Biochemist: Which surface of the Sphingomonas GTA-gp10 family protein does this 84-residue minibinder cover?

The target is: MSTPPKRAPRPRRAVAPRAGRAASPDRGEHEIELAGVTYLLRPSHAAMQTIEIETGHSLLALMRMANGGDLTLEVIGIMLAELIRAGADADDQATRHVSPEKIGELAYEQGLPRIIARLTVLLADAISGGRDAEGNAKAAPTMTSGDAGAA

The starting binder is: MSEEEIRELFRELLRLKEQVMERERRGEPDEESKEELERMKRKLKEIKAKIKKDKSSFAEFINVQINALLLMLELIQEEREEAQ

Folding the sequences together gives this model.
């Protein structure tokens, strides 16, 4: 008689995502819902690189802009579109081709403060090299300042 | 502040981040949520205060994340108080 897992207090019976895999928050993947559609946000290296190119800002600068209330709808749309495209299954043409303009419009309707806060957390995870609080290996070690041996 | 101290605070931040994200997904009851949200805000503000002495880029990186998490917590509370 082992103890079975406890029932969650509020069952949020999510409809199975169409991506086929669950977003892993501890790896920096997120999900957002825009106009009734659930999108996986995946901060792949290519998506991050394209975001920097298309916005003209580094990832750290984008985080600062988010913190200061300086992200424009245009920039938000670019960031979301690239992250959504990166999270799409290879055979999901509609999601792989979302436009930044349309996504920005949907984000505005959904509520920008919530979207901006999620983008900030997502960017931070990507910049940190994908290591979670438990130290789980998700990416190469060390993205931050020197290891403990420096002292 | 030493590099070890800042990294330890960052690990605490990551644990709080997981709690905030999990809380947002759960959609918990109103009263229990309020006390839990305030506790998380307090812990985040404590980390923020400790890193404010450090002017490194890493401390700034931590600070921006704290602000985002605090905003998420504020939005959860506002939705609850508006109650429709």
């Amino acid at each position: 008689m082992s103890t079975p897992p406890k029932r969650a207090p509020r069952p949020r019976r999510a409809v199975a995502p169409r991506a086929g895999r669950a977003a892993s928050p501890d790896r920096g993947e997120h999900e957002i819902e825009l106009a009734g559609v659930t999108y996986l946000l995946r901060p792949s290296h290519a998506a991050m690189q394209t975001i920097e190119i298309e916005t003209g800002h580094s990832l750290l600068a984008l985080m600062r802009m988010a913190n200061g209330g300086d992200l424009t709808l245009e920039v938000i749309g670019i960031m979301l579109a690239e992250l959504i495209r990166a999270g799409a299954d290879a055979d999901d043409q509609a999601t792989r081709h979302v436009s930044p303009e349309k996504i920005g419009e949907l984000a505005y309707e959904q509520g920008l403060p919530r979207i901006i806060a999620r983008l900030t957390v997502l960017l931070a995870d990507a910049i940190s090299g994908g290591r979670d609080a438990e130290g789980n290996a998700k990416a190469a070690p060390t993205m931050t300042s020197g290891d403990a041996g420096a002292a | 502040m030493s590099e070890e101290e800042i990294r330890e605070l960052f690990r605490e931040l990551l644990r709080l981040k997981e709690q905030v994200m999990e809380r947002e997904r759960r959609g918990e009851p109103d009263e229990e949520s309020k006390e839990e949200l305030e506790r998380m805000k307090r812990k985040l503000k404590e980390i923020k205060a400790k890193i404010k002495k450090d002017k490194s880029s890493f401390a700034e990186f931590i600070n921006v994340q704290i602000n985002a998490l605090l905003l998420m917590l504020e939005l959860i509370q506002e939705e609850r108080e508006e109650a429709q």

Structural biologist: A largely helical face, where target Met63, Ala117, Val121 and Ala124 form a nonpolar patch bordered by Arg64, Arg114, Arg118 and Asp125. The binder lays helix 3 across it, and helix 1 adds salt bridges. Every structure and binding outcome here is computed, not measured.

Biochemist: What does p.Ala83Met do?

Structural biologist: It is predicted to be advantageous and is carried forward. Neither side chain, at the end of helix 3, touches the target consistently, and binder Phe61 loses contact with target Leu60, so the contacts don't explain the gain.

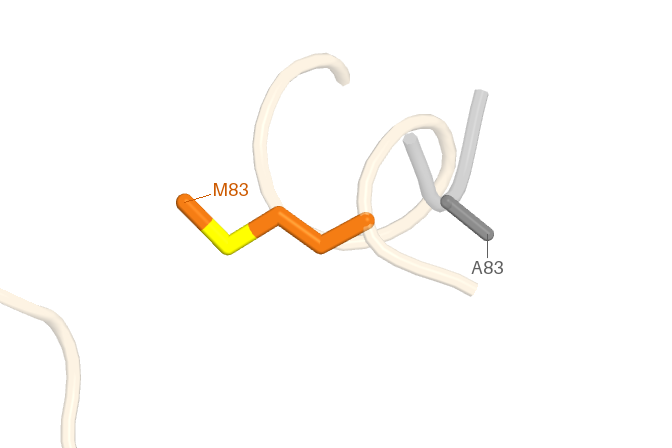
Here p.Ala83Met is shown with the old side chain gray and the new orange; target residues, blue in close-ups, are too distant to appear. Throughout, dashed lines are the polar contacts of just the one model drawn; the description keeps to bonds found in a majority of the models.

Biochemist: And p.Glu24Gln with p.Leu69Trp?

Structural biologist: That step is predicted to be severely damaging, leaving no reliable binding arrangement. Binder Glu24, in helix 1, pairs with target Arg114 and Arg118, while binder Leu69 only grazes target Val121. The lost charge, the added bulk or both could be responsible.

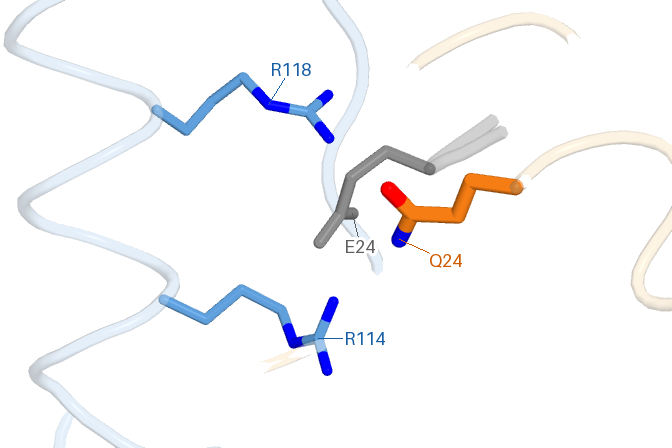
The p.Glu24Gln mutation is overlaid on the earlier pose, beside target Arg114 and Arg118.

Biochemist: What about p.Leu14Phe in helix 1?

Structural biologist: It is predicted to be damaging. The leucine skims target Arg131, whereas the ring rests against target Ala133. The binder shifts, gaining contacts near its N-terminus but losing helix 3 packing on target Pro113 and Val121, apparently a poor trade.

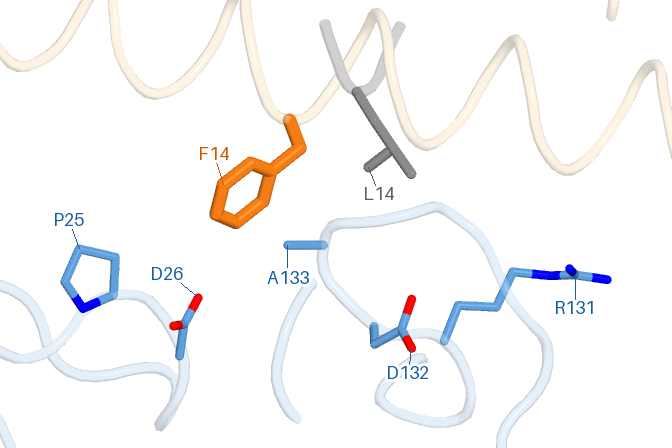
The p.Leu14Phe site appears with target Pro25, Arg131 and Ala133.

Biochemist: Suppose p.Arg11Trp, p.Glu60Met and p.Leu71Met come together?

Structural biologist: They are predicted to be very damaging. In a shifted pose, binder Trp11 reaches target Ala140, where the arginine has no stable partner. However, binder position 60 loses its salt bridge to target Arg64, and position 71 keeps target Ala117 but loses Pro113. This step can't apportion the blame.

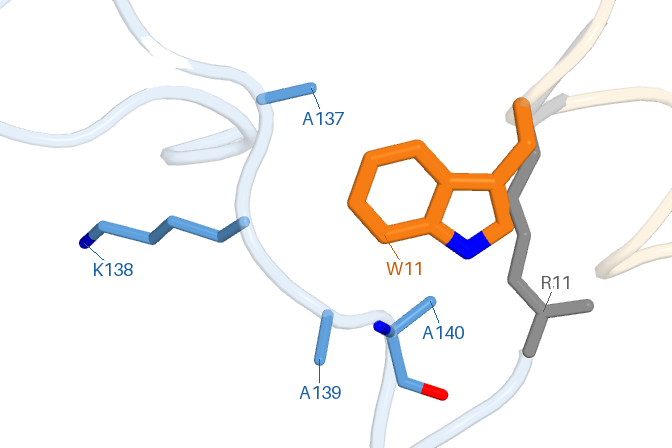
For p.Arg11Trp, the old binder is overlaid on the new pose near target Ala137 through Ala140.

Biochemist: How do p.Arg11Tyr and p.Glu28Asp fare?

Structural biologist: The pair is predicted to be damaging. Binder position 11 still lacks a lasting contact, and the shortened loop residue 28 no longer brushes target Arg12. The binder moves and its Lys17 stops packing against target Val121, which may contribute.

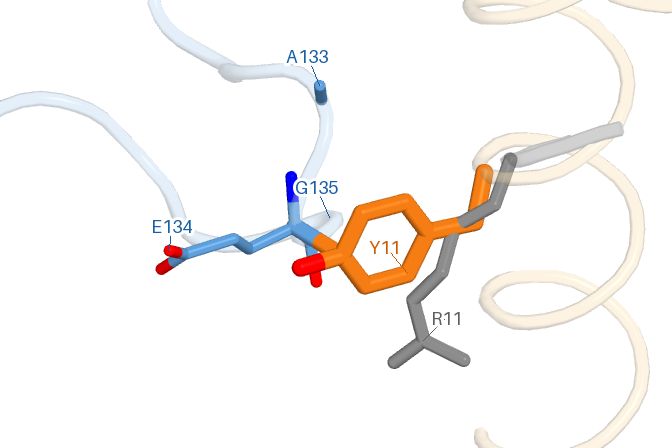
Target Ala133, Glu134 and Gly135 are drawn with p.Arg11Tyr.

Biochemist: Next, p.Glu24Arg with p.Val64Leu?

Structural biologist: This is predicted to be strongly damaging. The binder shifts, and its Arg24 finds target Pro25, Glu29 and His30, but forfeits the glutamate's salt bridges and puts positive charge beside target Arg118. Binder Leu64 retains target Met63 and Asn67 and adds Arg64. The charge reversal seems the likelier cause, though it isn't isolated.

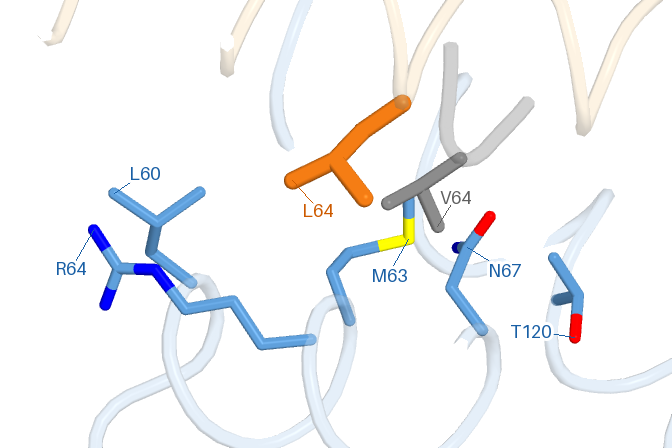
The p.Val64Leu site is shown among target Met63, Arg64 and Asn67.

Biochemist: What of p.Arg11Phe plus p.Glu60Gln?

Structural biologist: Together they are predicted to be highly damaging. Binder position 11 remains without a regular partner, and the pose changes. Neutral Gln60 hardly reaches target Arg64, so the missing salt bridge is a plausible cause.

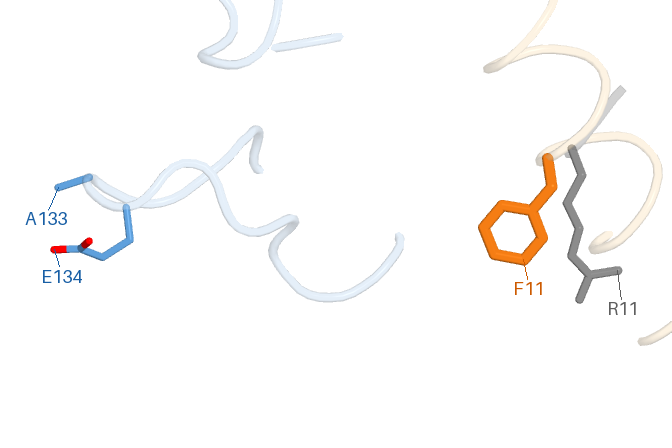
Target Ala133 and Glu134 accompany p.Arg11Phe.

Biochemist: And p.Arg11Ile with p.Gln65Ala?

Structural biologist: That combination is predicted to be severely damaging. Binder Ile11, like the arginine, holds no contact. Binder Gln65 sits against target Ala124, whereas alanine merely grazes it and Met63. The binder shifts and its Leu71 leaves target Pro113, suggesting that helix 3 is less well seated.

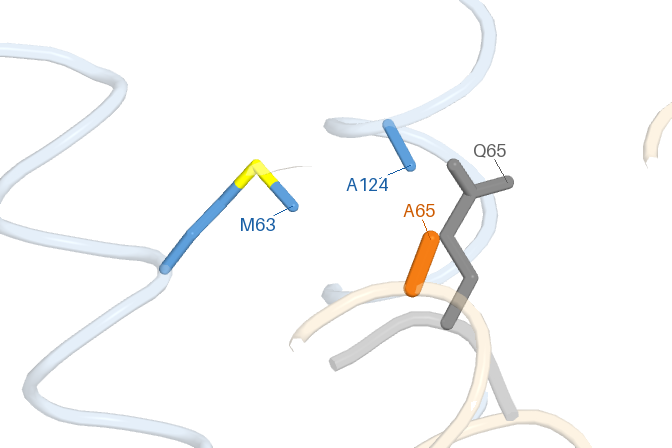
The p.Gln65Ala site appears with target Met63 and Ala124.

Biochemist: What does p.Glu60Met do alone?

Structural biologist: By itself, it is predicted to be very damaging. Methionine lies against target Arg64 but cannot pair with its charge. The binder moves, and its Arg7 picks up target Glu134 and Gly135 without compensating. This is the clearest evidence that the salt bridge matters.

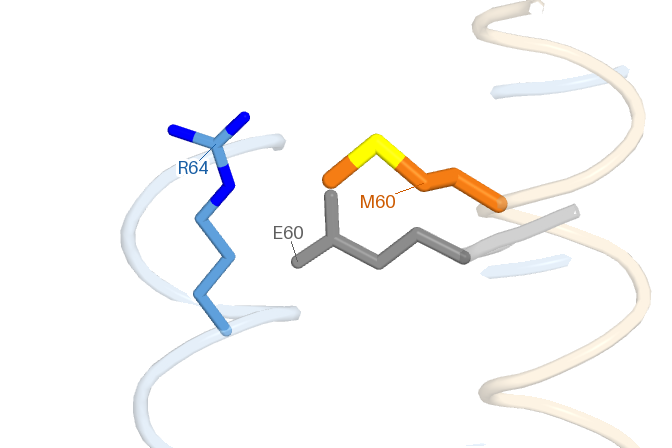
Target Arg64 is drawn beside p.Glu60Met.

Biochemist: How about p.Leu71Glu, p.Met72Trp and p.Leu75Ala?

Structural biologist: The trio is predicted to be heavily damaging, and the binder can't be placed with confidence. The original helix 3 residues cover target Pro113, Arg114, Ala117, Arg118 and Val121. Adding a charge, enlarging one side chain and trimming another probably spoils that nonpolar fit.

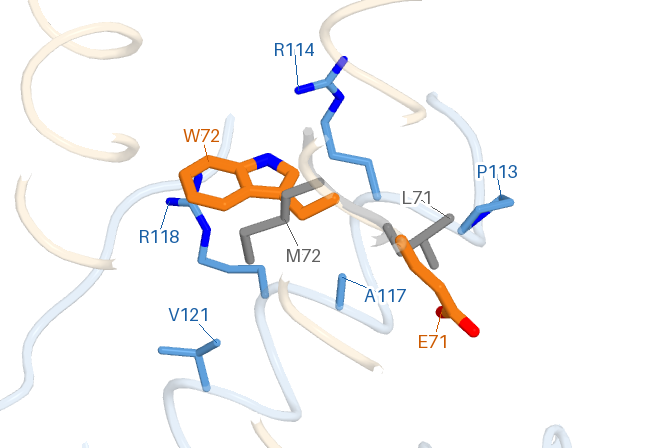
Both p.Met72Trp and p.Leu71Glu are overlaid on the earlier pose, with target Pro113, Ala117 and Val121.

Biochemist: What happens with p.Asp30Thr and p.Met72Leu?

Structural biologist: They are predicted to be advantageous, and both join the best design so far. Binder loop position 30 has no persistent contact either way. Binder Leu72 keeps target Ala117 but gives up Arg118 and Val121. As the pose adjusts, binder Met21 takes over target Val121, while binder Leu75 loses target Pro113. Leucine may let the helices settle better, but neither mutation can be credited alone.

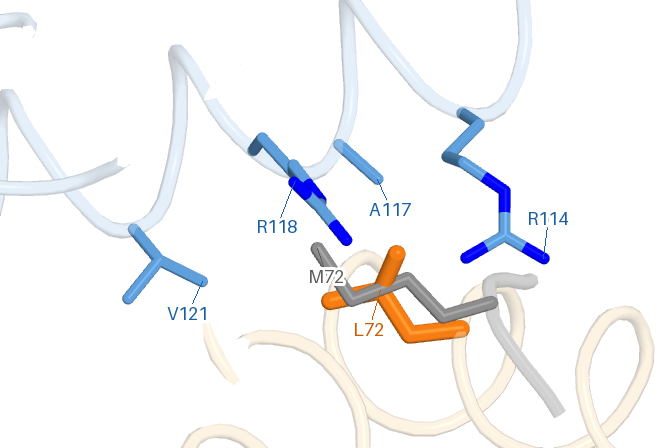
The p.Met72Leu site is shown with target Arg114, Ala117, Arg118 and Val121.

Biochemist: On that background, p.Leu75Ile?

Structural biologist: It is predicted to be tolerated, with essentially no change, and isn't kept. Isoleucine preserves the contact with target Arg114 and regains Pro113 in a shifted pose. These similar nonpolar side chains seem interchangeable here.

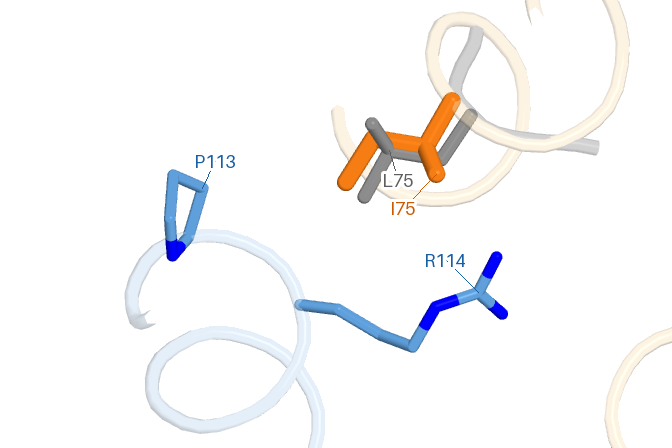
Target Pro113 and Arg114 appear beside p.Leu75Ile.

Biochemist: And p.Leu72Trp together with p.Leu75Ile?

Structural biologist: That pairing is predicted to be strongly damaging. Binder Trp72 extends beyond target Ala117 to Arg118 and Val121, and the isoleucine again adds Pro113, but binder Met21 moves from target Val121 to His30. Since the isoleucine alone is tolerated, the large ring is the likely culprit, perhaps displacing the binder despite touching more residues.

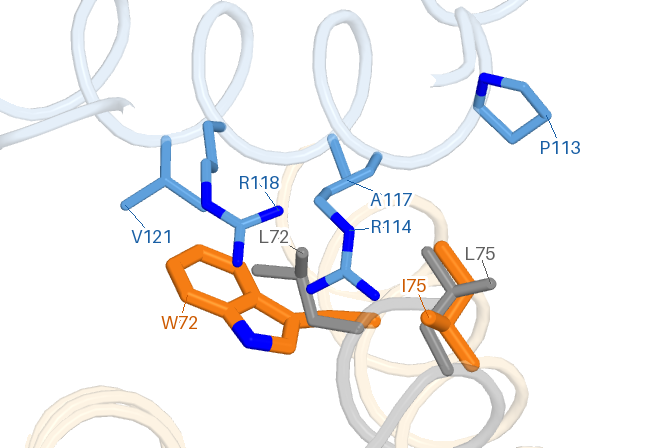
Both p.Leu72Trp and p.Leu75Ile are drawn with target Pro113, Arg114, Ala117, Arg118 and Val121.

Biochemist: Back in helix 1, what does p.Phe10Lys do?

Structural biologist: The mutation is predicted to be highly damaging. The phenylalanine only brushes target Ser128, and lysine makes no lasting contact. Helix 3 repositions, gaining some contacts while binder Phe61 and Leu71 lose target Ala124 and Pro113, respectively. The effect looks indirect; perhaps the ring supports the binder's own fold.

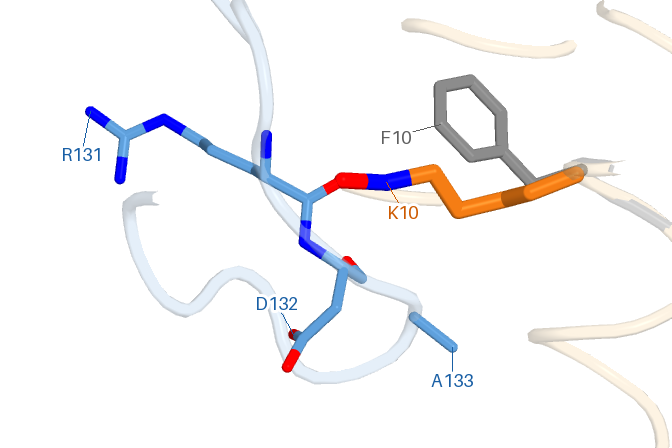
For p.Phe10Lys, the old binder is overlaid on the new pose near target Arg131, Asp132 and Ala133.

Biochemist: What about p.Leu14Val with p.Ala68Trp?

Structural biologist: This step is predicted to be severely damaging, with no trustworthy pose. Binder Leu14 lightly touches target Arg131 and Gly135, while binder Ala68 nestles against target Ala117 and Thr120. Tryptophan probably can't fit there, although the valine may contribute.

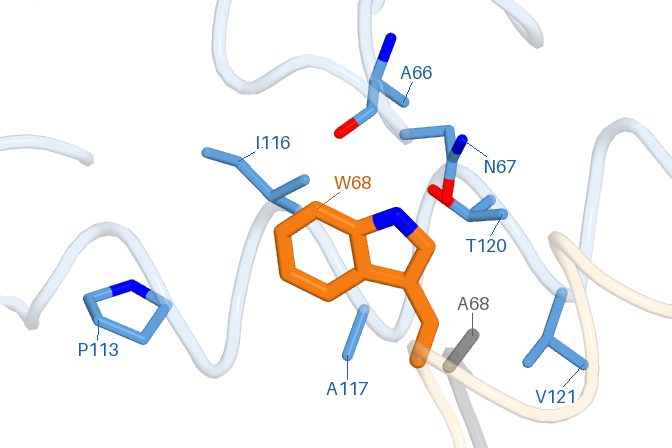
The p.Ala68Trp mutation is overlaid on the earlier pose, among target Ile116, Ala117 and Thr120.

Biochemist: And p.Glu24Asp, p.Val64Met and p.Leu75Ile?

Structural biologist: The set is predicted to be advantageous, so all three are carried forward. In the shifted pose, binder Asp24 loses the glutamate's packing on target Arg118 but keeps the salt bridges to Arg114 and Arg118. Binder Met64 adds target Arg64 to Met63 and Asn67, and binder Ile75 adds target Pro113. Preserved charge with broader packing may explain the shared gain.

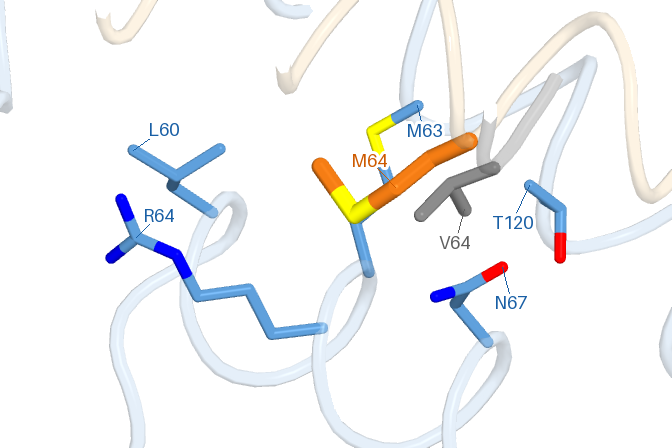
Target Met63, Arg64 and Asn67 are shown around p.Val64Met.

Biochemist: How does p.Arg25Met fare?

Structural biologist: It is predicted to be tolerated, making no real difference, so the best design so far stands. The helix 1 arginine leans on target Pro25, whereas methionine just skims target Ala23. That contact appears dispensable.

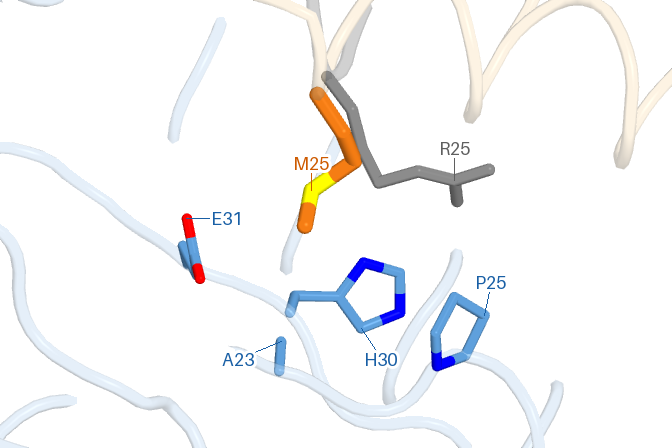
The p.Arg25Met site appears with target Ala23, Pro25 and His30.

Biochemist: Which design comes out best overall?

Structural biologist: The one carrying p.Glu24Asp, p.Asp30Thr, p.Val64Met, p.Met72Leu, p.Leu75Ile and p.Ala83Met. It is predicted to be far better than the start, with a confidently modelled interface.

Its sequence is: MSEEEIRELFRELLRLKEQVMERDRRGEPTEESKEELERMKRKLKEIKAKIKKDKSSFAEFINMQINALLLLLEIIQEEREEMQ

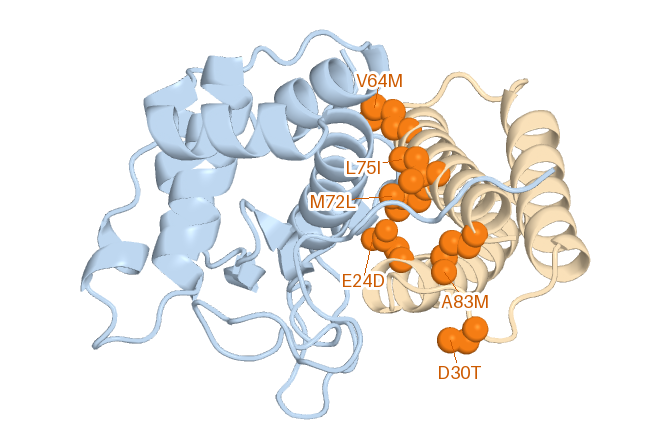
The final complex has the target pale blue, the binder pale orange and the changed side chains as orange spheres.

Biochemist: So what does this target want from a binder?

Structural biologist: The predictions favor a mostly nonpolar helix face flanked by complementary charges. That means acidic residues at binder position 24, for target Arg114 and Arg118, and at binder position 60, for target Arg64. Binder Lys17 and Glu79 also pair with target Asp125 and Arg114, respectively, though neither is varied.

Between the charges, the favored binder has Phe61, a long, flexible Met64, Gln65 and a small Ala68, followed by medium aliphatic side chains at 71, 72 and 75. Its Met21 covers target Val121, and its Phe10 and Leu14 are best retained despite scant contact.

The predictions argue against neutralizing or reversing the acids at binder 24 and 60, and against tryptophan at 68, 69 or 72, although much of that evidence comes from combined mutations. Extra contacts alone don't guarantee a better design.